# Recognizing a charged, helical surface on a RimI-like acetylase

A surface rich in charged side chains poses a chemical problem: water already serves those groups well, so a binder must compensate for any it buries. This site on a RimI-like ribosomal protein S18 acetylase from Paenibacillus mixes acidic, basic and nonpolar residues across helices and loops. The binder is a 66-residue helical miniprotein.

Target sequence: MEREIIQVTHDNKDLHELIRKLDEDLAERYSNPDDVFTVDFSDPKVKDMIFMVAYLGGTPVGCGAIRPLDEESAELKRFYVDPGFRRQGIAGAVLSALEDQAVAMNRRIMRLEAGAPQPEALRFYASKGYYEIDRFGEYTDCESSLCYEKVL

Starting binder: SPLTAAEYLELGLRRAREEARRRGFSEEQLEHAVRLVRFLFRSPFVNSPEEYNFRLQIALRIAGKQ

Computed backbone of the complex, before any changes:
Amino acid sequence: MEREIIQVTHDNKDLHELIRKLDEDLAERYSNPDDVFTVDFSDPKVKDMIFMVAYLGGTPVGCGAIRPLDEESAELKRFYVDPGFRRQGIAGAVLSALEDQAVAMNRRIMRLEAGAPQPEALRFYASKGYYEIDRFGEYTDCESSLCYEKVL
Amino acid sequence: SPLTAAEYLELGLRRAREEARRRGFSEEQLEHAVRLVRFLFRSPFVNSPEEYNFRLQIALRIAGKQ
Repeated sequence: MEREIIQVTHDNKDLHELIRKLDEDLAERYSNPDDVFTVDFSDPKVKDMIFMVAYLGGTPVGCGAIRPLDEESAELKRFYVDPGFRRQGIAGAVLSALEDQAVAMNRRIMRLEAGAPQPEALRFYASKGYYEIDRFGEYTDCESSLCYEKVL
Repeated sequence: SPLTAAEYLELGLRRAREEARRRGFSEEQLEHAVRLVRFLFRSPFVNSPEEYNFRLQIALRIAGKQ
């Protein structure tokens, strides 16, 4: 089956379907949904983001986005792979594609947040060379948030 | 004209409380359902009756498991 990872617009229906699955998973994991940080699609800064969807044989199986943080860094957002398609290298491929887009935007650092209720995500990012940093931006006062970065 | 995102949220909050009571949820489960509606309805925005119904049922399912 052919794997494709393509950039999509923020209103793409496959992207939204995957984001809904991500939010359902997070709702199951967090006792307080206020500790979950999302993307506000009404924010005009959404136009500065890059969204990608991974397809396997035409089926949308994963997604993610990046947004600029400052001149040196970008942030990974909305990263998700359908559990039925995990262990096939899709998560690594989507992350690598988003890292390449950050480099294309002249950002040399990728940052991210994942909460303590997401231990699989934290292990995955560590396996890809991400190391823990102090909380940044909107995560500063969120006790469940763990923040990471990687030099690309 | 279709409902706005704010109108869907208001409706979802009301319906979650009504359905939680009908289903015999505890007060804790009812409050959890309300928090889940606020979360699940905010991004991407609810913009159709189909999305409204789907997200409301997810909120009620998760809260009812507690």

All structures here are models, and every effect on binding is computed from them rather than measured. Each round alters the current lead, initially the starting binder.

## Round 1: Leu40 to Val, Ser43 to Arg, Phe45 to Asp, Ser48 to Asp

In the binder's second helix, Leu40 rests against the target's Asp23, and Ser43 grazes its Ile19 and Asp23. Loop residues Phe45 and Ser48 make no lasting contact. Once all four are replaced, the binder is predicted to grip more loosely than the current lead.

No reliable pose emerges. Adding two carboxylates near an acidic surface may be costly, but no substitution is isolated.

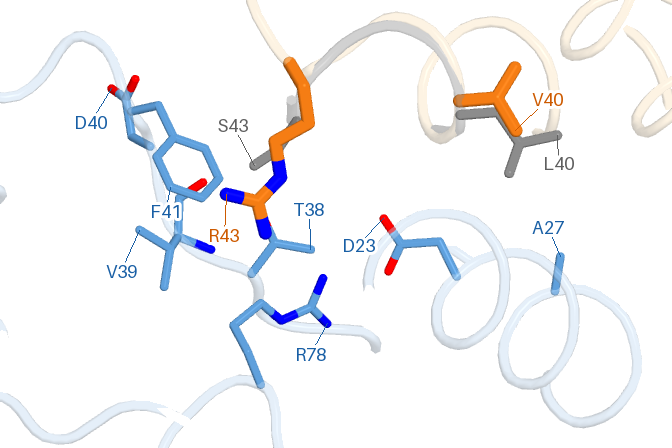
Ser43 to Arg and Leu40 to Val, overlaid on the lead's pose near the target's Asp23, Thr38 and Arg78, with old side chains gray, new ones orange and target residues blue. Each close-up shows one of several predicted models, with close polar atoms joined by dashes; only those that persist from model to model count as bonds in the text.

## Round 2: Phe39 to Met, Glu51 to Arg, Arg61 to Ile, Ile62 to Val

The binder's Phe39, in helix 2, lies against the target's Asp23, Ala27, Pro33 and Val36. From helix 3, Glu51 pairs with the target's Arg20, Arg61 with its Glu24 and Glu28, and Ile62 covers its Ala27 and Glu28. These substitutions render the modelled binder much less sticky.

Its placement is uncertain. Giving up the salt bridges while altering two packing residues offers several plausible causes.

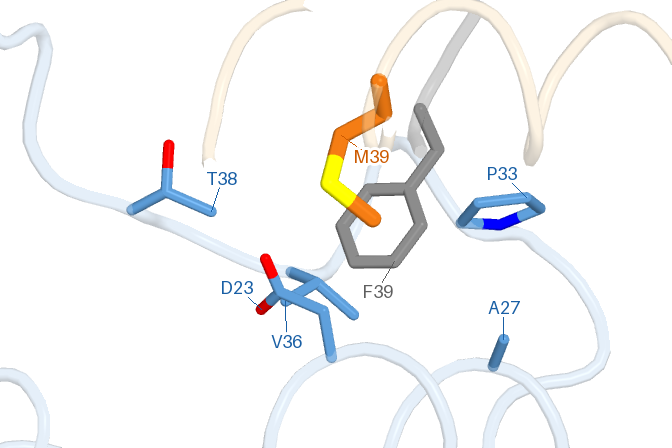
Phe39 to Met, overlaid on the lead's pose beside the target's Asp23, Ala27, Pro33 and Val36.

## Round 3: Ile62 to Thr

Ile62 meets the target's helix at Ala27 and Glu28. With threonine here, the predicted grip is far worse.

The binder has no well-defined pose. Threonine keeps the branching but is shorter and polar, suggesting that the methyl group of the target's Ala27 needs fuller hydrocarbon cover.

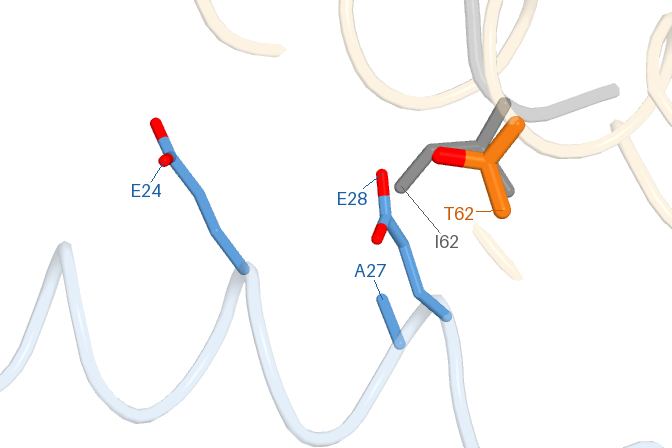
Ile62 to Thr beside the target's Glu24, Ala27 and Glu28.

## Round 4: Arg35 to Lys

Arg35, in helix 2, leans on the target's Pro33. Once it becomes lysine, the binder is expected to hold about as tightly as the lead, which stays unchanged.

Lysine keeps that contact, and the binder's His32 and Leu36 now reach the proline too. Either basic residue can probably lay its methylene chain against the ring.

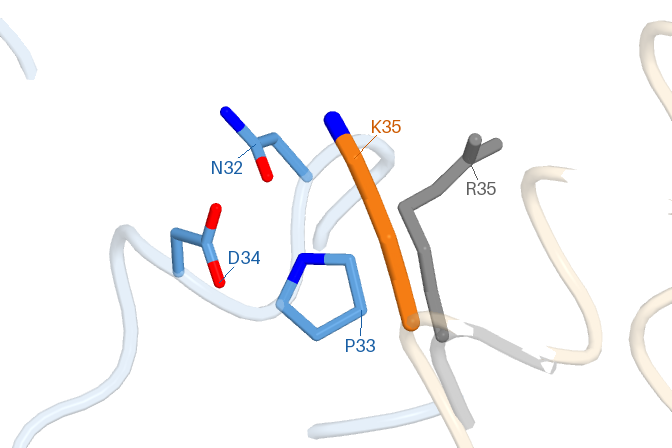
Arg35 to Lys near the target's Asn32, Pro33 and Asp34.

## Round 5: Phe45 to Pro

The binder's Phe45 sits in a loop with no steady target partner. Proline makes the binder far less sticky in the prediction.

No dependable pose results, and lost contacts cannot explain it. Following the binder's Pro44, a second proline may constrain the loop unfavorably.

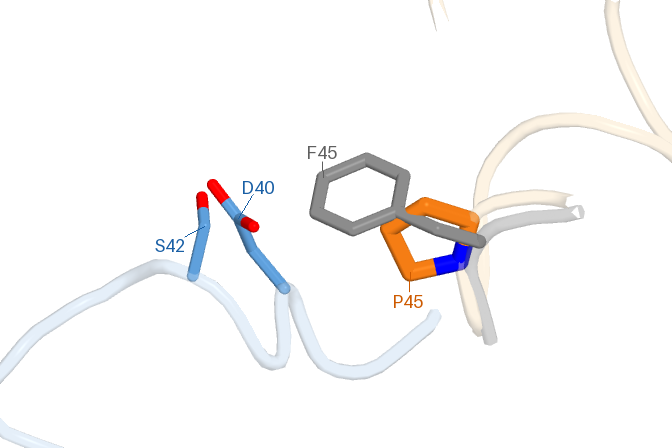
Phe45 to Pro, overlaid on the lead's pose near the target's Asp40 and Ser42.

## Round 6: His32 to Tyr, Phe45 to Ile, Phe54 to Tyr

His32, in helix 2, brushes the target's Ser31, Phe45 lacks a partner, and Phe54, in helix 3, lies on the target's Arg20. With these substitutions, the computed grip is about the same, and none is kept.

The new Tyr32 meets the target's Pro33 and hydrogen-bonds to its Tyr30 backbone. Tyr54 adds hydrogen bonds to the target's Arg20 and Glu24. Ile45 finds no partner, and the binder's Leu36 loses the target's Ala27. The new bonds may merely replace bonds to water.

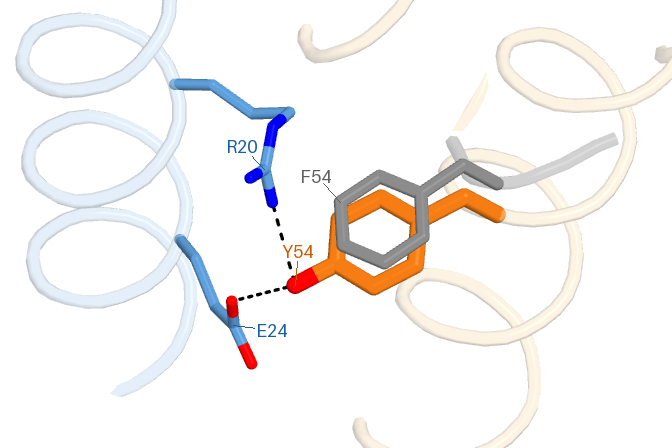
Phe54 to Tyr beside the target's Arg20 and Glu24.

## Round 7: Phe39 to Tyr

The binder's Phe39 spans the target's Asp23, Ala27, Pro33 and Val36. Once it becomes tyrosine, the binder is predicted to hold more loosely than the lead.

The pose is unresolved. The only addition is a hydroxyl, which this largely nonpolar patch may neither accommodate nor satisfy.

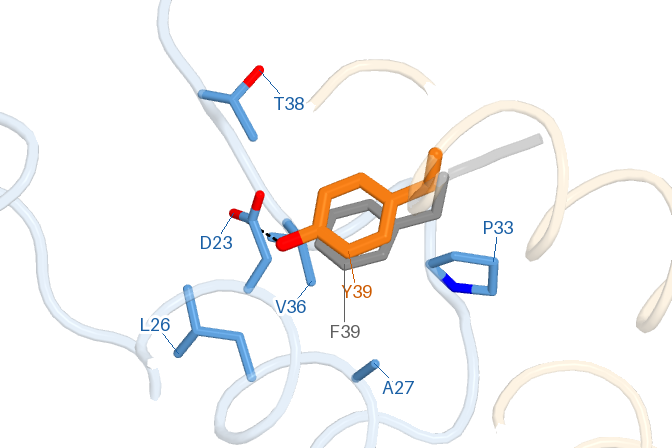
Phe39 to Tyr among the target's Asp23, Leu26, Ala27, Pro33 and Val36.

## Round 8: Arg35 to Tyr, Leu36 to Trp, Pro44 to Ala, Ile62 to Phe

The binder's Arg35 touches the target's Pro33, Leu36 and Ile62 share its Ala27, and loop residue Pro44 meets its His16 and Phe41. This set leaves the modelled binder much less sticky.

No convincing complex forms. Two larger rings around one alanine could crowd the interface, though the other substitutions may contribute.

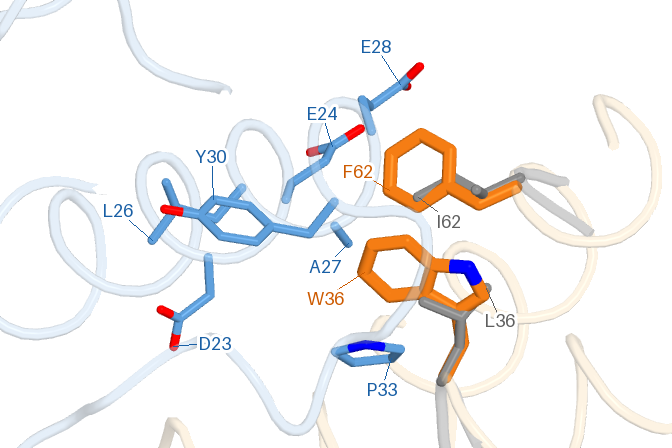
Ile62 to Phe and Leu36 to Trp, overlaid on the lead's pose near the target's Ala27, Glu28 and Tyr30.

## Round 9: Arg35 to Lys, Leu40 to Thr, Pro44 to Asp

These binder residues contact the target's Pro33, its Asp23, and its His16 and Phe41, respectively. With all three replaced, the expected grip is far worse.

The pose is again uncertain. Lysine alone is neutral, so suspicion falls on the polar threonine and charged aspartate, both replacing nonpolar contacts.

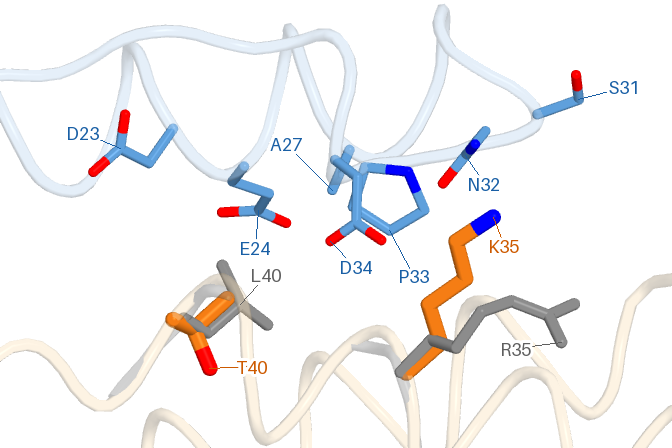
Leu40 to Thr and Arg35 to Lys, overlaid on the lead's pose near the target's Asp23 and Pro33.

## Round 10: His32 to Ser, Leu36 to Phe, Phe45 to His, Phe54 to Trp

The binder's His32 skims the target's Ser31, Leu36 covers its Ala27, and Phe54 its Arg20, while Phe45 has no steady contact. Once these change, the binder is predicted to grip less tightly than the lead.

It cannot be placed reliably. Enlarging two contact residues may spoil the fit, but the effects are inseparable here.

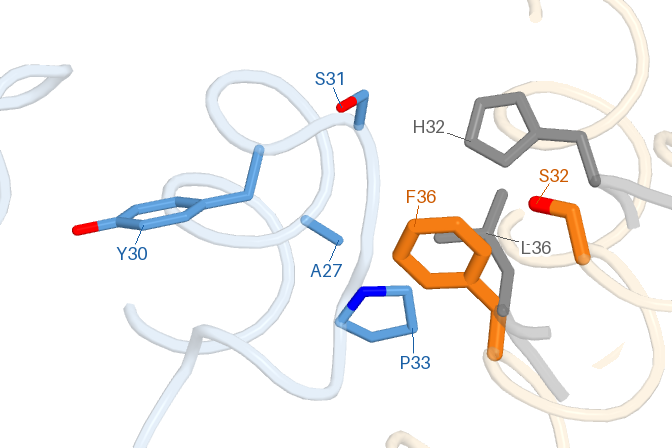
Leu36 to Phe and His32 to Ser near the target's Ala27, Ser31 and Pro33.

## Round 11: Phe39 to His

The binder's Phe39 bridges the target's Ala27 and the Pro33 and Val36 region. Histidine renders the binder less sticky in the model.

No trustworthy pose appears. As with tyrosine, a more polar ring seems a poor match for these hydrocarbon neighbors.

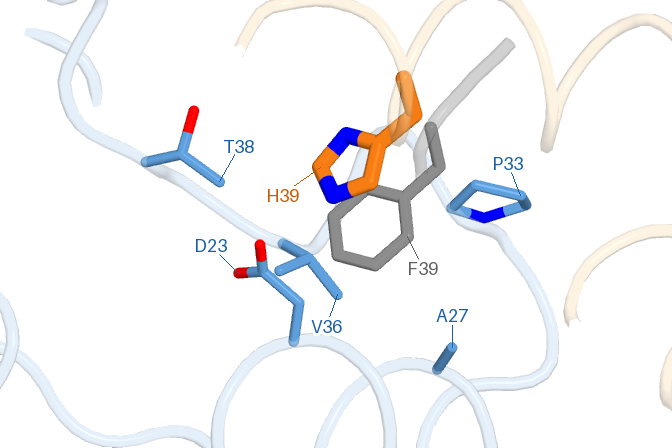
Phe39 to His beside the target's Asp23, Ala27, Pro33 and Val36.

## Round 12: Phe54 to Trp

The binder's Phe54 lies along the target's Arg20. With tryptophan here, the computed grip is much worse.

The binding position is undefined. Indole often pairs well with arginine, but since tyrosine is tolerated in round 6, the broader double ring may simply not fit.

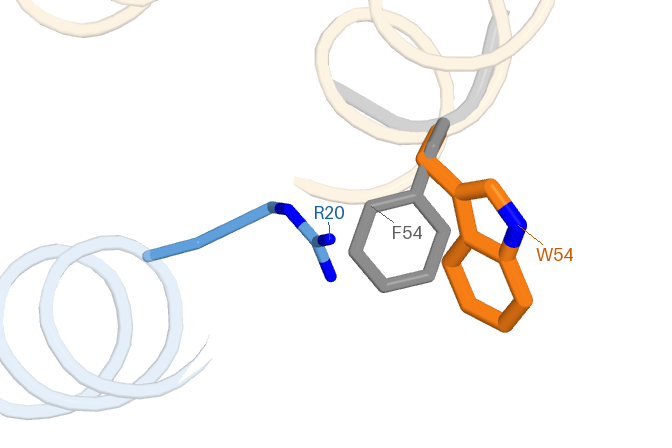
Phe54 to Trp, overlaid on the lead's pose beside the target's Arg20.

## Round 13: Phe39 to Trp

The binder's Phe39 nestles among the target's Asp23, Ala27, Pro33 and Val36. Once it becomes tryptophan, the binder is expected to hold far more loosely than the lead.

The model settles on no clear pose. Taken with tyrosine and histidine, this suggests that both size and polarity are restricted here.

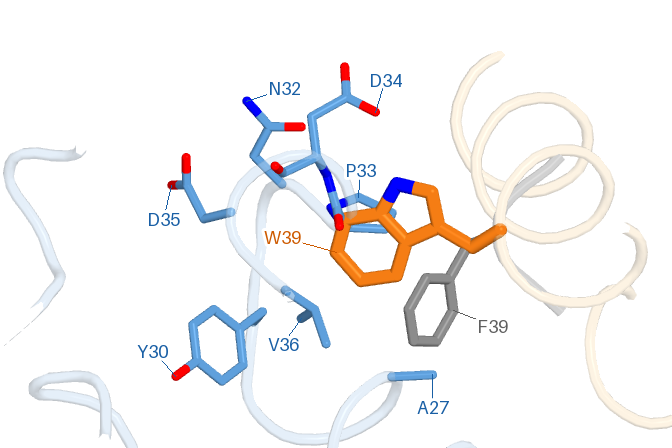
Phe39 to Trp, overlaid on the lead's pose near the target's Ala27, Tyr30, Pro33 and Val36.

## Round 14: Leu36 to Tyr

Leu36, in helix 2, sits against the target's Ala27. Tyrosine leaves the binder much less sticky by prediction.

The pose is unreliable. Every aromatic tried here belongs to a weaker predicted binder, so a rigid ring probably obstructs close approach.

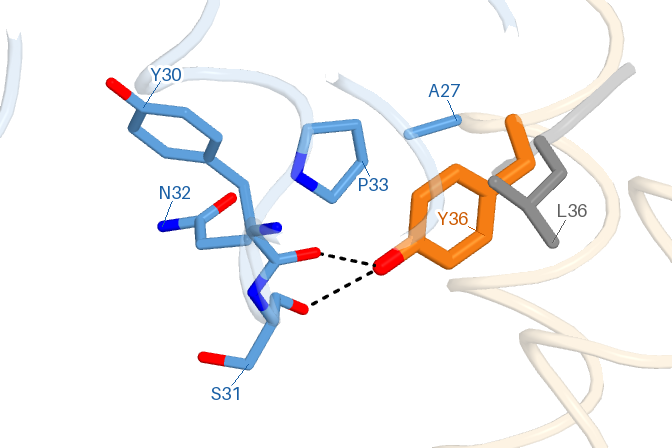
Leu36 to Tyr near the target's Ala27, Tyr30 and Pro33.

## Round 15: Arg35 to Lys, Leu36 to Ile, Arg42 to Ile, Phe45 to Leu

The binder's Arg35 touches the target's Pro33, and Leu36 its Ala27. Arg42, in helix 2, only grazes the target's Pro33, Val36 and Thr38, and Phe45 has no partner. With these substitutions, the binder is predicted to grip better, and all four pass into the new lead.

Lys35 adds a salt bridge to the target's Asp34, and Ile36 touches both its Ala27 and Pro33. Ile42 rests on the target's Asp40 and forms a backbone-to-backbone hydrogen bond with its Phe41, while Leu45 meets its Phe41 and Ser42. The binder's Ser43 gains a hydrogen bond to the target's Asp23. Closer engagement of the target's loop is a likely reason, though the credit cannot be divided.

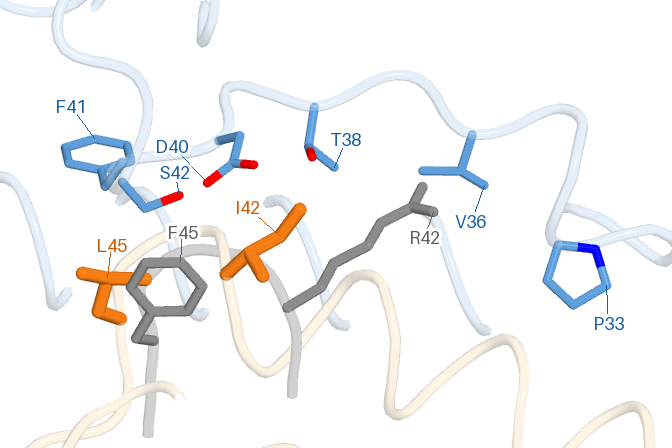
Arg42 to Ile and Phe45 to Leu near the target's Thr38, Asp40, Phe41 and Ser42.

## Round 16: Ala5 to Ser, Pro44 to Ser, Phe54 to Ile

Ala5, in helix 1, makes no steady contact. The lead's Pro44 lies against the target's His16, Ile19 and Phe41, and Phe54 against its Arg20. Once all three change, the modelled binder grips more tightly than the current lead and replaces it.

Ser5 remains unengaged, Ser44 only brushes the proline's former partners, and Ile54 keeps the arginine contact. The binder's Leu45 leaves the target's Ser42, reaches its His10 and Asp11, and makes a backbone hydrogen bond to its His16. The binder's Ser43 loses hydrogen bonds to the target's Val39 backbone and Arg78. A freer loop may seat the leucine better, but the serine is not tested alone.

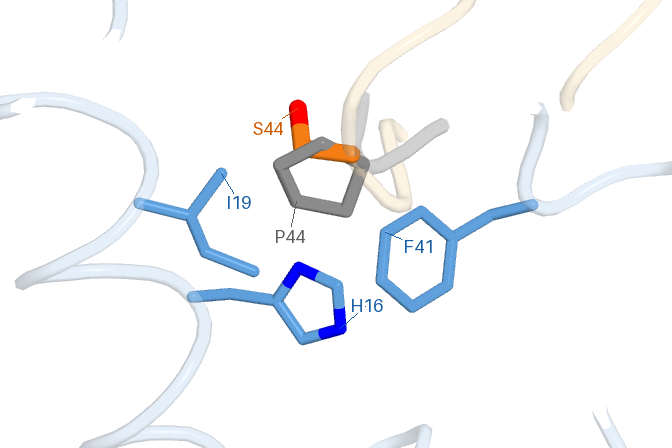
Pro44 to Ser beside the target's His16, Ile19 and Phe41.

## Round 17: Arg15 to Glu

Arg15, in the binder's first helix, has no steady target contact. Glutamate renders the binder stickier in the prediction and is kept.

It makes no steady contact either, so the interface contacts offer no explanation. An effect on the binder's own fold or charge balance is possible.

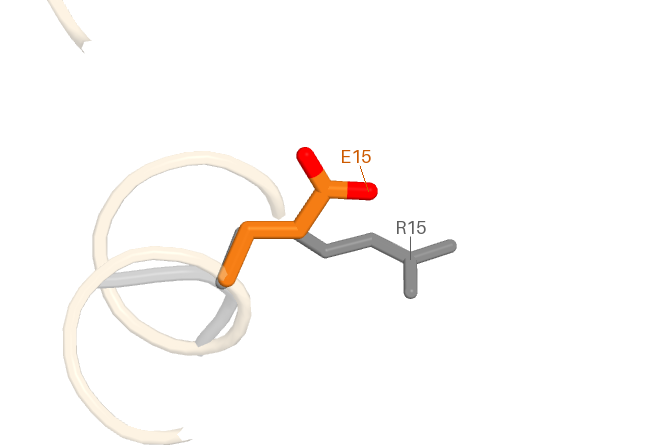
Arg15 to Glu, with no target residue near enough to be drawn.

## What this target wants from a binder

The best design carries the substitutions of rounds 15 to 17. It has a confidently modelled interface and is predicted to bind far better than the starting binder.

Final binder: SPLTSAEYLELGLREAREEARRRGFSEEQLEHAVKIVRFLFISSLVNSPEEYNIRLQIALRIAGKQ

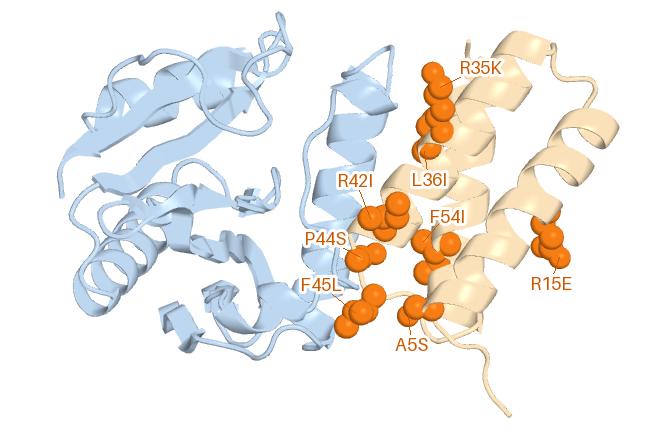
The final complex, with the target pale blue, the binder pale orange and side chains that differ from the start as orange spheres.

The predictions favor a closely fitted nonpolar center: phenylalanine at binder position 39, against the target's Leu26, Ala27 and Val36, and isoleucine at 62, over its Ala27 and Glu28. Aliphatic side chains suit binder positions 36 and 40, and isoleucine at 54 suffices against the target's Arg20.

The target's loop is engaged by the binder's Ile42, Ser43 and Leu45, through packing and hydrogen bonds that often involve backbone. At the edges, the binder's Lys35 pairs with the target's Asp34, and Arg61 with its Glu24 and Glu28. Support for these choices comes from contacts and combined substitutions, so it is less direct.

In the binder, the predictions disfavor polar or larger rings at 39, aromatics at 36, tryptophan at 54, threonine at 62 and proline at 45.